Nucleoside diphosphate kinase, here from a bacterium, presents a patch of helices and loops where acidic and basic side chains lie among aromatic ones. A nanobody covering it has to make up for the water it strips from those charges while fitting the greasy surfaces between them. Every structure and outcome here is computed rather than measured, with effects obtained by comparing modelled interfaces.

The target sequence is: MERTLGILKPDCLRRRLMGKVINRLEDEGFAFVNGMIKHLTQKEAEGFYYVHKDRSFFDDLVEFMTSGPVFIMLLERENAIAKLREVIGATDPAQAAPGTIRREWAESKQNNLIHASDSLENAKFEIKYFFSNKSGS

The starting nanobody, numbered sequentially rather than by an antibody scheme, is: QVQLVQSGGGLVQAGGSLRLSCAASVRDFSDYSLGWYRQAPGKQRELVADISRKGRTNYADSGKGRFTISRDNAKNTVYLQMNRLKPEDTAVYYCHADEGFFDGSGAWGQGTQVTVSS

Predicted structure:
Amino acid sequence: MERTLGILKPDCLRRRLMGKVINRLEDEGFAFVNGMIKHLTQKEAEGFYYVHKDRSFFDDLVEFMTSGPVFIMLLERENAIAKLREVIGATDPAQAAPGTIRREWAESKQNNLIHASDSLENAKFEIKYFFSNKSGS
Amino acid sequence: QVQLVQSGGGLVQAGGSLRLSCAASVRDFSDYSLGWYRQAPGKQRELVADISRKGRTNYADSGKGRFTISRDNAKNTVYLQMNRLKPEDTAVYYCHADEGFFDGSGAWGQGTQVTVSS
């Protein structure tokens, strides 16, 4: 079993798509190991996206991710990292494969509903960032 | 699918200038963040400069003050003006178009050689 981090972004929660996305993830065999609804502070978003701190879009990304509540999910499945990215689809909804979450509901490249870890290394960092409590909590 | 076609580059003496161009085949170019990267032999590809869809710029220390990134949304083109070139600027330069708030997707140009002779 593999773990990955997903985040339902502020546009997803604002548009009341959270239930639809959760249903799709359960249908694809994901177990929800942990989760929280959280309004990220600026420092929390900056820390999560630290890899992009020197990018020209960094401030806009932080502003978006702090614009409302998010749902942070610790997910488990066989091949979870690759499968979650497959199910959510390409960043541009117009390029996302039919039947993916983004193709079906995302509004734009920026307002694209969900974040998913893109590698094992990044999944480990991202999970630790939000769920770094001791095992058993 | 975004296709990026690079032009410019070549051989120039130290202290000279070059302008690199990268044209995108896409309808919504203004929604992209664009960047220039370079890779010298035996080194990892590194960001040189990028420009957001809103026009904000960021520069790596190696080219700050000498390089200028700009975009022309009417021509679907991003530019890198490189002034006061040094031999250490010799590398293959790549343009990159980033989608959205960028979760690892995007497109690369094929690269163009810049060679700065002493």

Swaps always refer to the binder, and the starting design serves as the current lead until another replaces it.

The first mutant is S52G+G104D. Ser52 in CDR2 makes a backbone hydrogen bond to target Ser56 and rests against it and Phe57, while Gly104 in CDR3 grazes target Asp118. Predicted affinity is lower. No reliable pose emerges, so neither swap can be singled out.

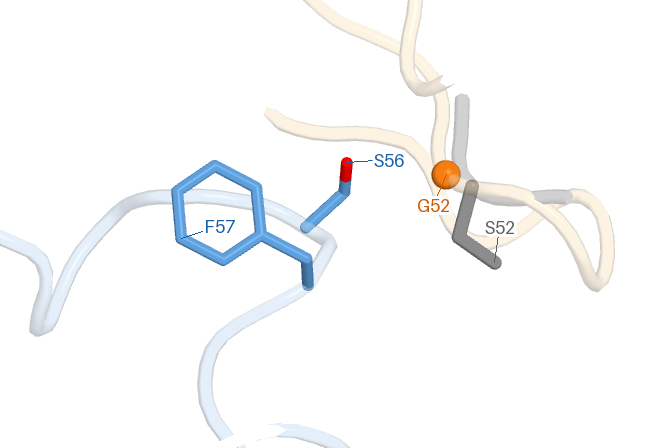
S52G beside target Ser56 and Phe57, with the old side chain gray, the new one orange and target residues blue. Only one of the repeated predictions is pictured each time, with dashes for its possible hydrogen bonds; the description keeps to bonds found in a majority of the models.

D98V+E99R+F102M rewrites CDR3, where Asp98 forms a salt bridge with target Arg55, and Glu99 and Phe102 lie against target Thr91 and Phe57, respectively. Predicted affinity is much lower, and placement is uncertain. Removing one acid and reversing another's charge may suit the site's basic residues poorly.

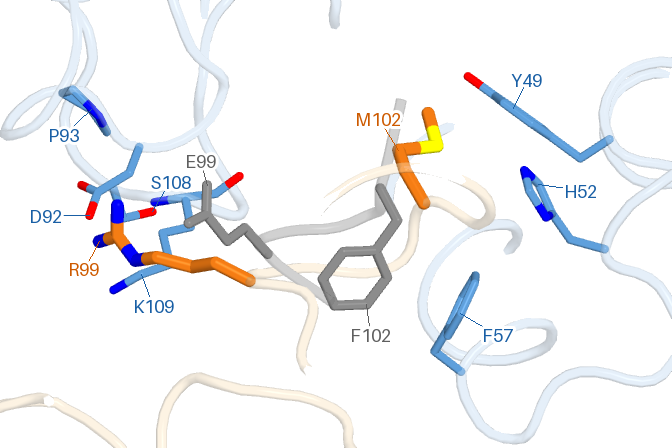
F102M and E99R, overlaid on the earlier pose, near target His52, Phe57, Asp92 and Lys109.

In D28E+Y32F+D50Q, the outgoing CDR1 residues Asp28 and Tyr32 both contact target Lys109. Asp50 in CDR2 pairs with target Arg55 and hydrogen-bonds to Ser56. The mutant has lower predicted affinity and no dependable pose. Neutral glutamine cannot form the salt bridge, which is one possible cause.

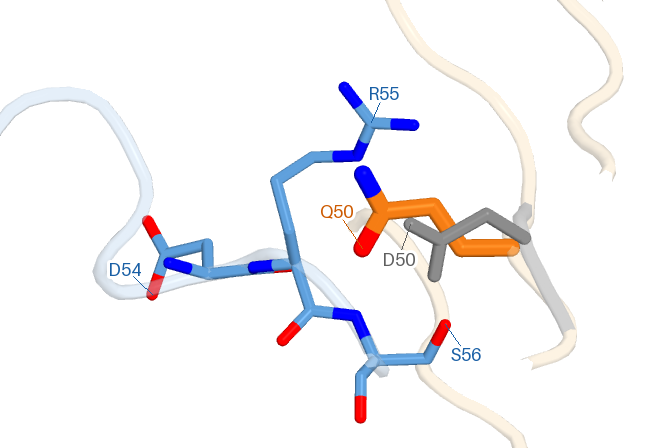
D50Q, overlaid on the earlier pose, with target Asp54, Arg55 and Ser56.

R53Y+R56V+D103T replaces Arg53, which leans on target Gln110, and Arg56, which pairs with target Asp59. It also removes Asp103, bonded to target Arg85, Thr91 and Arg102. Predicted affinity is about the same, and the current lead stays. Tyr53 adds a hydrogen bond to target Asp60, Val56 skims target Ser56, and Thr103 meets target His52. Either the gains offset the two lost salt bridges or those bridges contribute little.

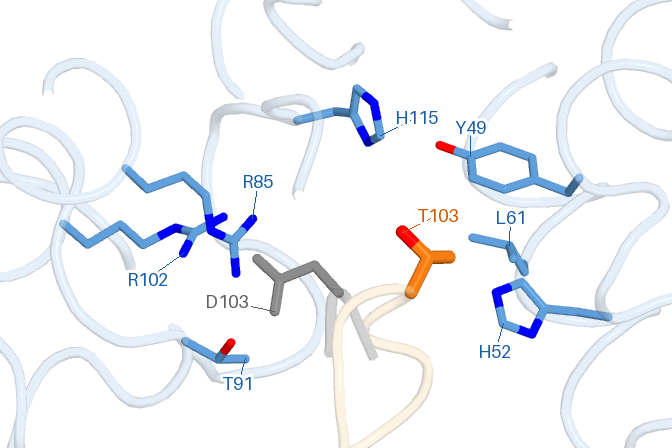
D103T among target His52, Arg85, Thr91 and Arg102.

S52Y+R53N changes the neighbors that touch target Ser56 and Phe57 (Ser52) and Gln110 (Arg53). Predicted affinity comes out lower, without a trustworthy pose. Tyrosine may fit poorly in the space serine occupies.

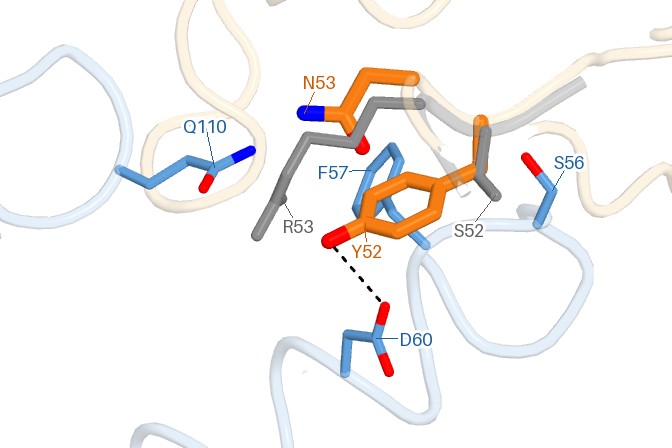
S52Y and R53N near target Ser56, Phe57, Asp60 and Gln110.

F101Y+S105D alters two CDR3 residues. Phe101 sits among target Asp60, Leu61, Phe64 and Gln110, while Ser105 only brushes target Thr91. Predicted affinity is higher, and this becomes the current lead. Tyr101 keeps the ring's contacts and adds target Phe57, and Asp105 makes both backbone and side-chain hydrogen bonds with target Thr91. Broader ring packing, the new polar anchor or both could be responsible.

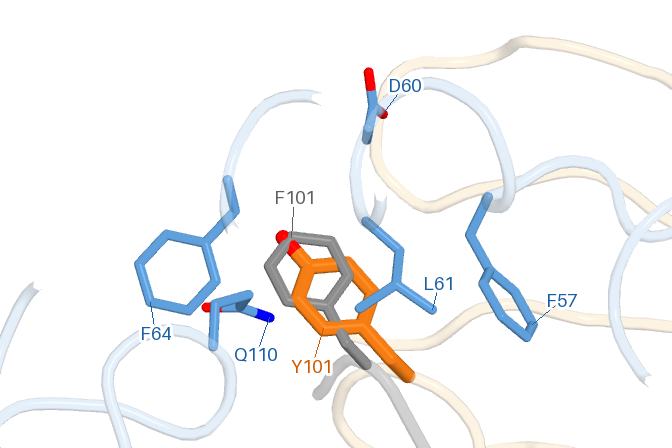
F101Y with target Phe57, Asp60, Leu61, Phe64 and Gln110.

Next comes D50E+I51T. Asp50 bonds to target Arg55 and Ser56, and Ile51 has only a glancing contact with the latter. Predicted affinity falls sharply and the pose is unresolved. Glutamate keeps the charge, so its extra length may matter, although losing isoleucine could also disturb the nanobody's own packing.

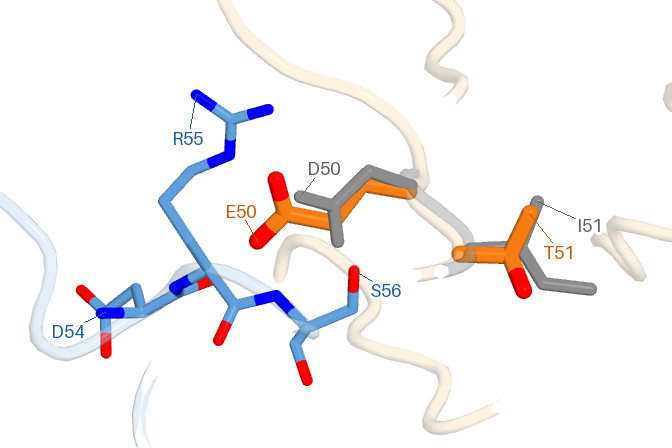
D50E and I51T, overlaid on the earlier pose, beside target Asp54, Arg55 and Ser56.

I51Y+Y101L swaps the same peripheral Ile51 along with Tyr101, whose ring contacts include target Phe57, Leu61 and Phe64. The result is much lower predicted affinity and no credible placement. Leucine may fail to replace the ring's flat surface, or Tyr51 may distort CDR2.

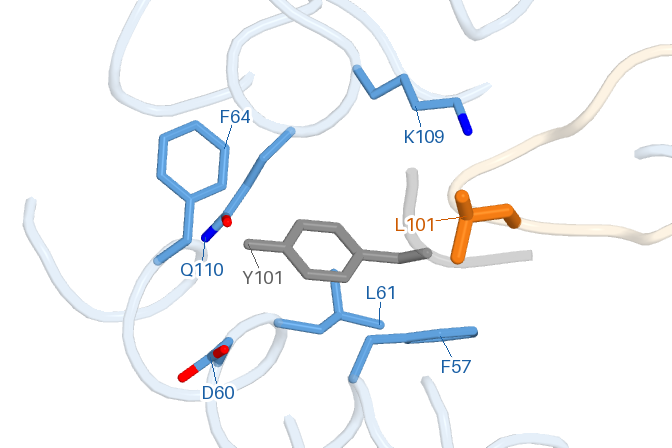
Y101L near target Phe57, Leu61, Phe64 and Gln110.

S52I+R53Y returns to Ser52, against target Ser56 and Phe57, and Arg53, against target Gln110. Predicted affinity is far lower, with no settled pose. Tyr53 appeared earlier in a neutral mutant, so suspicion falls on branched Ile52.

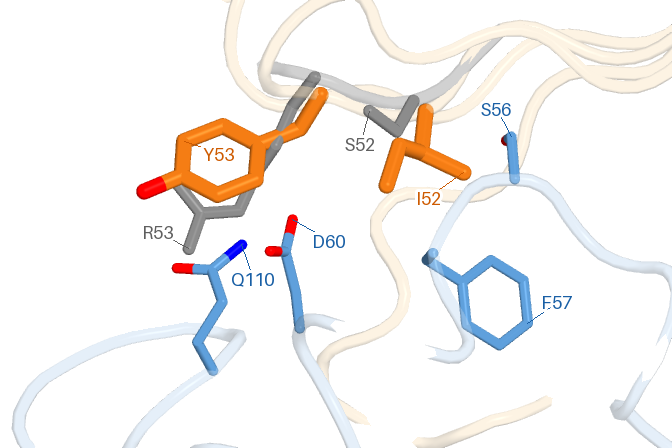
R53Y and S52I, overlaid on the earlier pose, with target Ser56, Phe57, Asp60 and Gln110.

In E99P+F102G, the outgoing Glu99 touches target Thr91 and Lys109 but lies near the like charge of Asp92. Phe102 rests on target His52 and Phe57. Predicted affinity is much higher, making this the current lead. The pose shifts, although Pro99 has no persistent contact and Gly102 makes only faint ones. Binder Ser33 now reaches target Phe57, and framework Leu47 reaches target Asp54 and Arg55, while binder Tyr32 and Arg53 lose contacts. Less repulsion and a reshaped CDR3 may let the whole nanobody seat better.

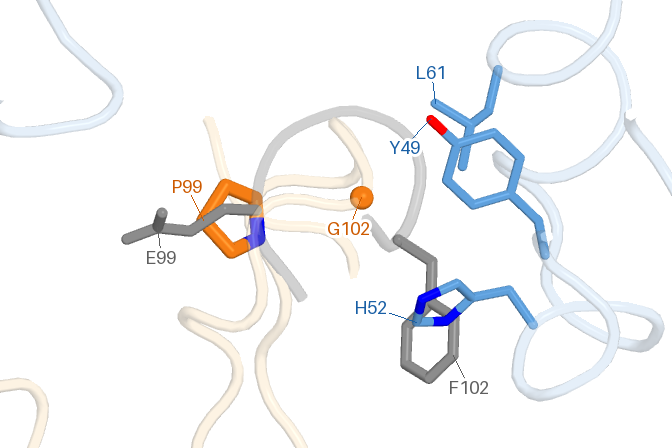
F102G and E99P, with the old binder overlaid on the new pose, near target Tyr49, His52 and Leu61.

S33T+N58A+G104D spans all three CDRs. Ser33 touches target Phe57, Asn58 hydrogen-bonds to the backbone of target Asp54, and Gly104 grazes target Arg85 and Asp118. Predicted affinity rises greatly, and the mutant takes over as the current lead. In another shifted pose, Thr33 stays on target Phe57, Ala58 settles against target Arg55 and Ser56, and Asp104 pairs with target Arg85 despite nearby Asp118. Binder Tyr32 regains target Lys109. The new salt bridge and snugger packing plausibly both help. G104D was also in the first mutant, so that loss may reflect S52G or the different background.

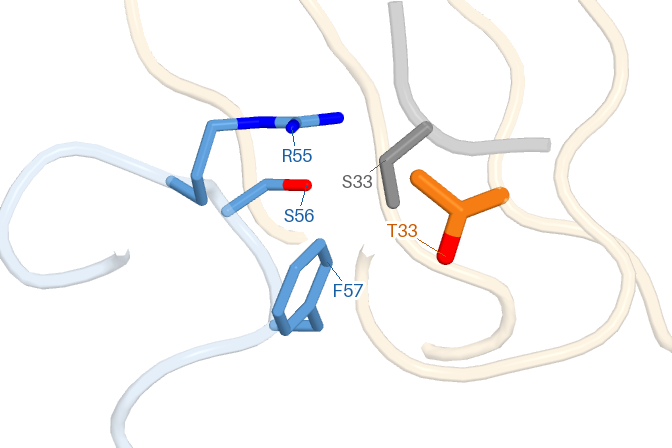
S33T beside target Arg55, Ser56 and Phe57.

D50T+D105N neutralizes Asp50, bonded to target Arg55 and Ser56, and Asp105, bonded to target Thr91. Predicted affinity is much lower. The binder moves, Thr50 merely rests on target Ser56, and Asn105 leaves target Thr91. Binder Thr33 picks up hydrogen bonds to target Ser56, apparently too little to replace two carboxylate anchors.

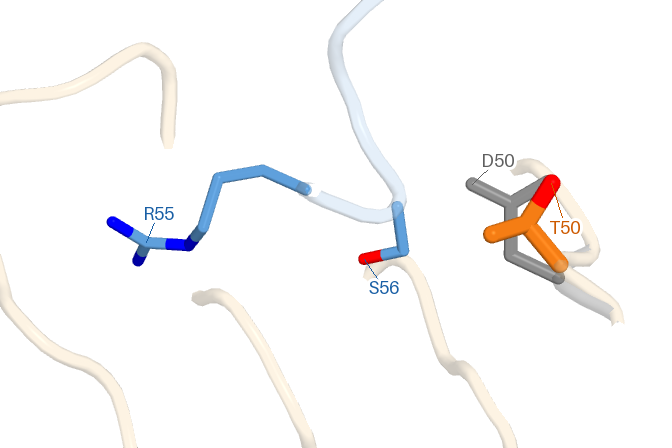
D50T, with the old binder overlaid on the new pose, beside target Arg55 and Ser56.

D28S+Y32R+S52F changes both partners of target Lys109, Asp28 and Tyr32, plus Ser52 beside target Ser56 and Phe57. A steep drop in predicted affinity follows, and the pose is indeterminate. An arginine facing lysine and a bulky ring at position 52 are both plausible liabilities.

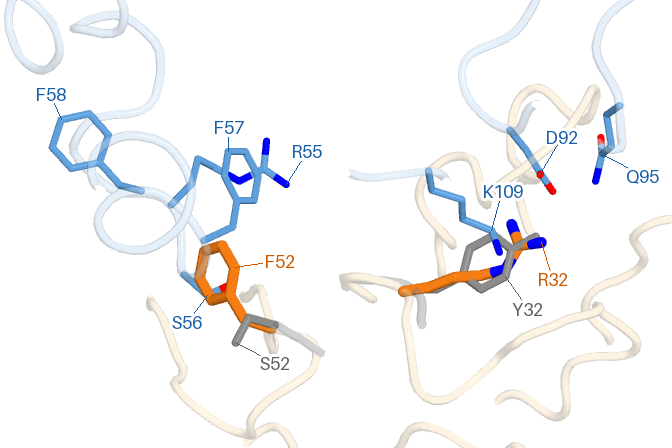
S52F and Y32R, overlaid on the earlier pose, near target Ser56, Phe57, Asp92 and Lys109.

S52M+P99W enlarges Ser52, still on target Ser56 and Phe57, and Pro99, which now lies against target Thr91 and Lys109. Predicted affinity is far lower. Both replacements keep those contacts, and Met52 adds target Asp60. Some contacts elsewhere are exchanged, but nothing clearly explains the size of the loss.

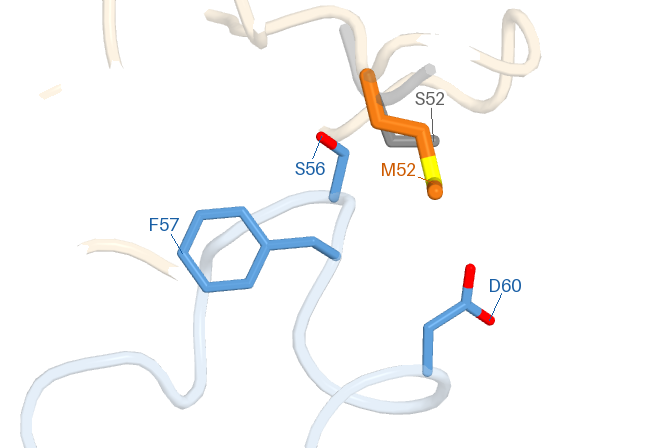
S52M with target Ser56, Phe57 and Asp60.

With Y32W+Y101K+D105I, the affected contacts are Tyr32 on target Lys109, Tyr101 on target His52, Phe57, Leu61 and Gln110, and Asp105 on target Thr91. This mutant's predicted affinity is lower. Trp32 keeps its partner, but Lys101 leaves target Phe57 and Leu61 and approaches the like charge of Lys9, while Ile105 makes no lasting contact. Lost ring packing and hydrogen bonds probably outweigh a new bond from Lys101 to the backbone of target Gln110.

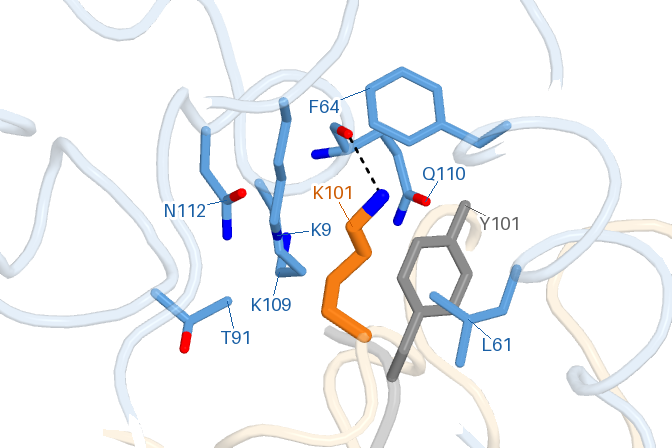
Y101K near target Lys9, Leu61, Thr91 and Gln110.

S52P+D98Y replaces Ser52, with its backbone bond to target Ser56, and Asp98, now only lightly touching target Arg55 and Phe57. Predicted affinity is much lower. Tyr98 reaches target Phe57, but Pro52 loses both that contact and the hydrogen bond. Binder Lys54 and Arg56 also lose their salt bridges to target Asp60. Proline lacks a backbone NH and may bend CDR2 out of position.

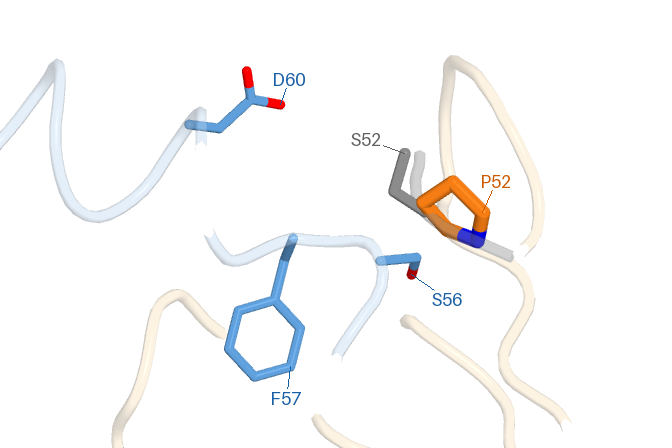
S52P beside target Ser56, Phe57 and Asp60.

The best design overall carries S33T+N58A+E99P+F101Y+F102G+G104D+S105D, with a confidently modelled interface and much higher predicted affinity than the start.

Its sequence is: QVQLVQSGGGLVQAGGSLRLSCAASVRDFSDYTLGWYRQAPGKQRELVADISRKGRTAYADSGKGRFTISRDNAKNTVYLQMNRLKPEDTAVYYCHADPGYGDDDGAWGQGTQVTVSS

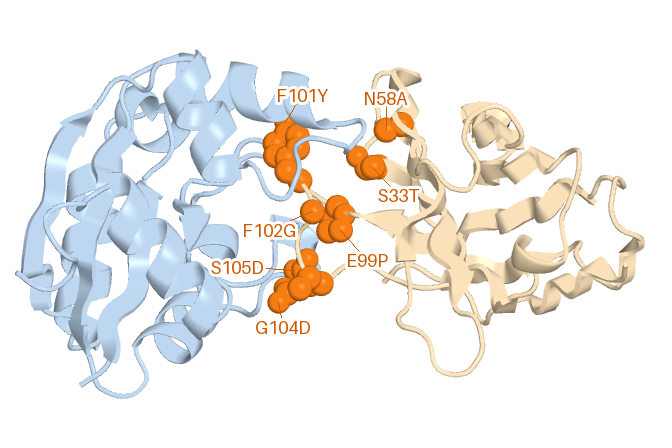
The final complex, with the target pale blue, the binder pale orange and side chains that differ from the start as orange spheres.

The predictions favor a close fit to target Arg55, Ser56 and Phe57, using aspartate at binder position 50, serine at 52 and compact side chains at 33 and 58. In CDR3 they favor an aromatic ring at 101 against target Phe57 and Leu61, proline at 99 together with glycine at 102, and aspartates at 104 and 105 facing target Arg85 and Thr91. At the edges, binder Asp28 and Tyr32 meet target Lys109, while binder Lys54 and Arg56 complement target Asp60.

The changes to avoid are replacing Ser52, lengthening or neutralizing Asp50, altering Ile51, removing the ring at 101 and stripping the carboxylate from 105. Every mutant with one of these has lower predicted affinity, though swaps always come in groups and each position's share remains an inference.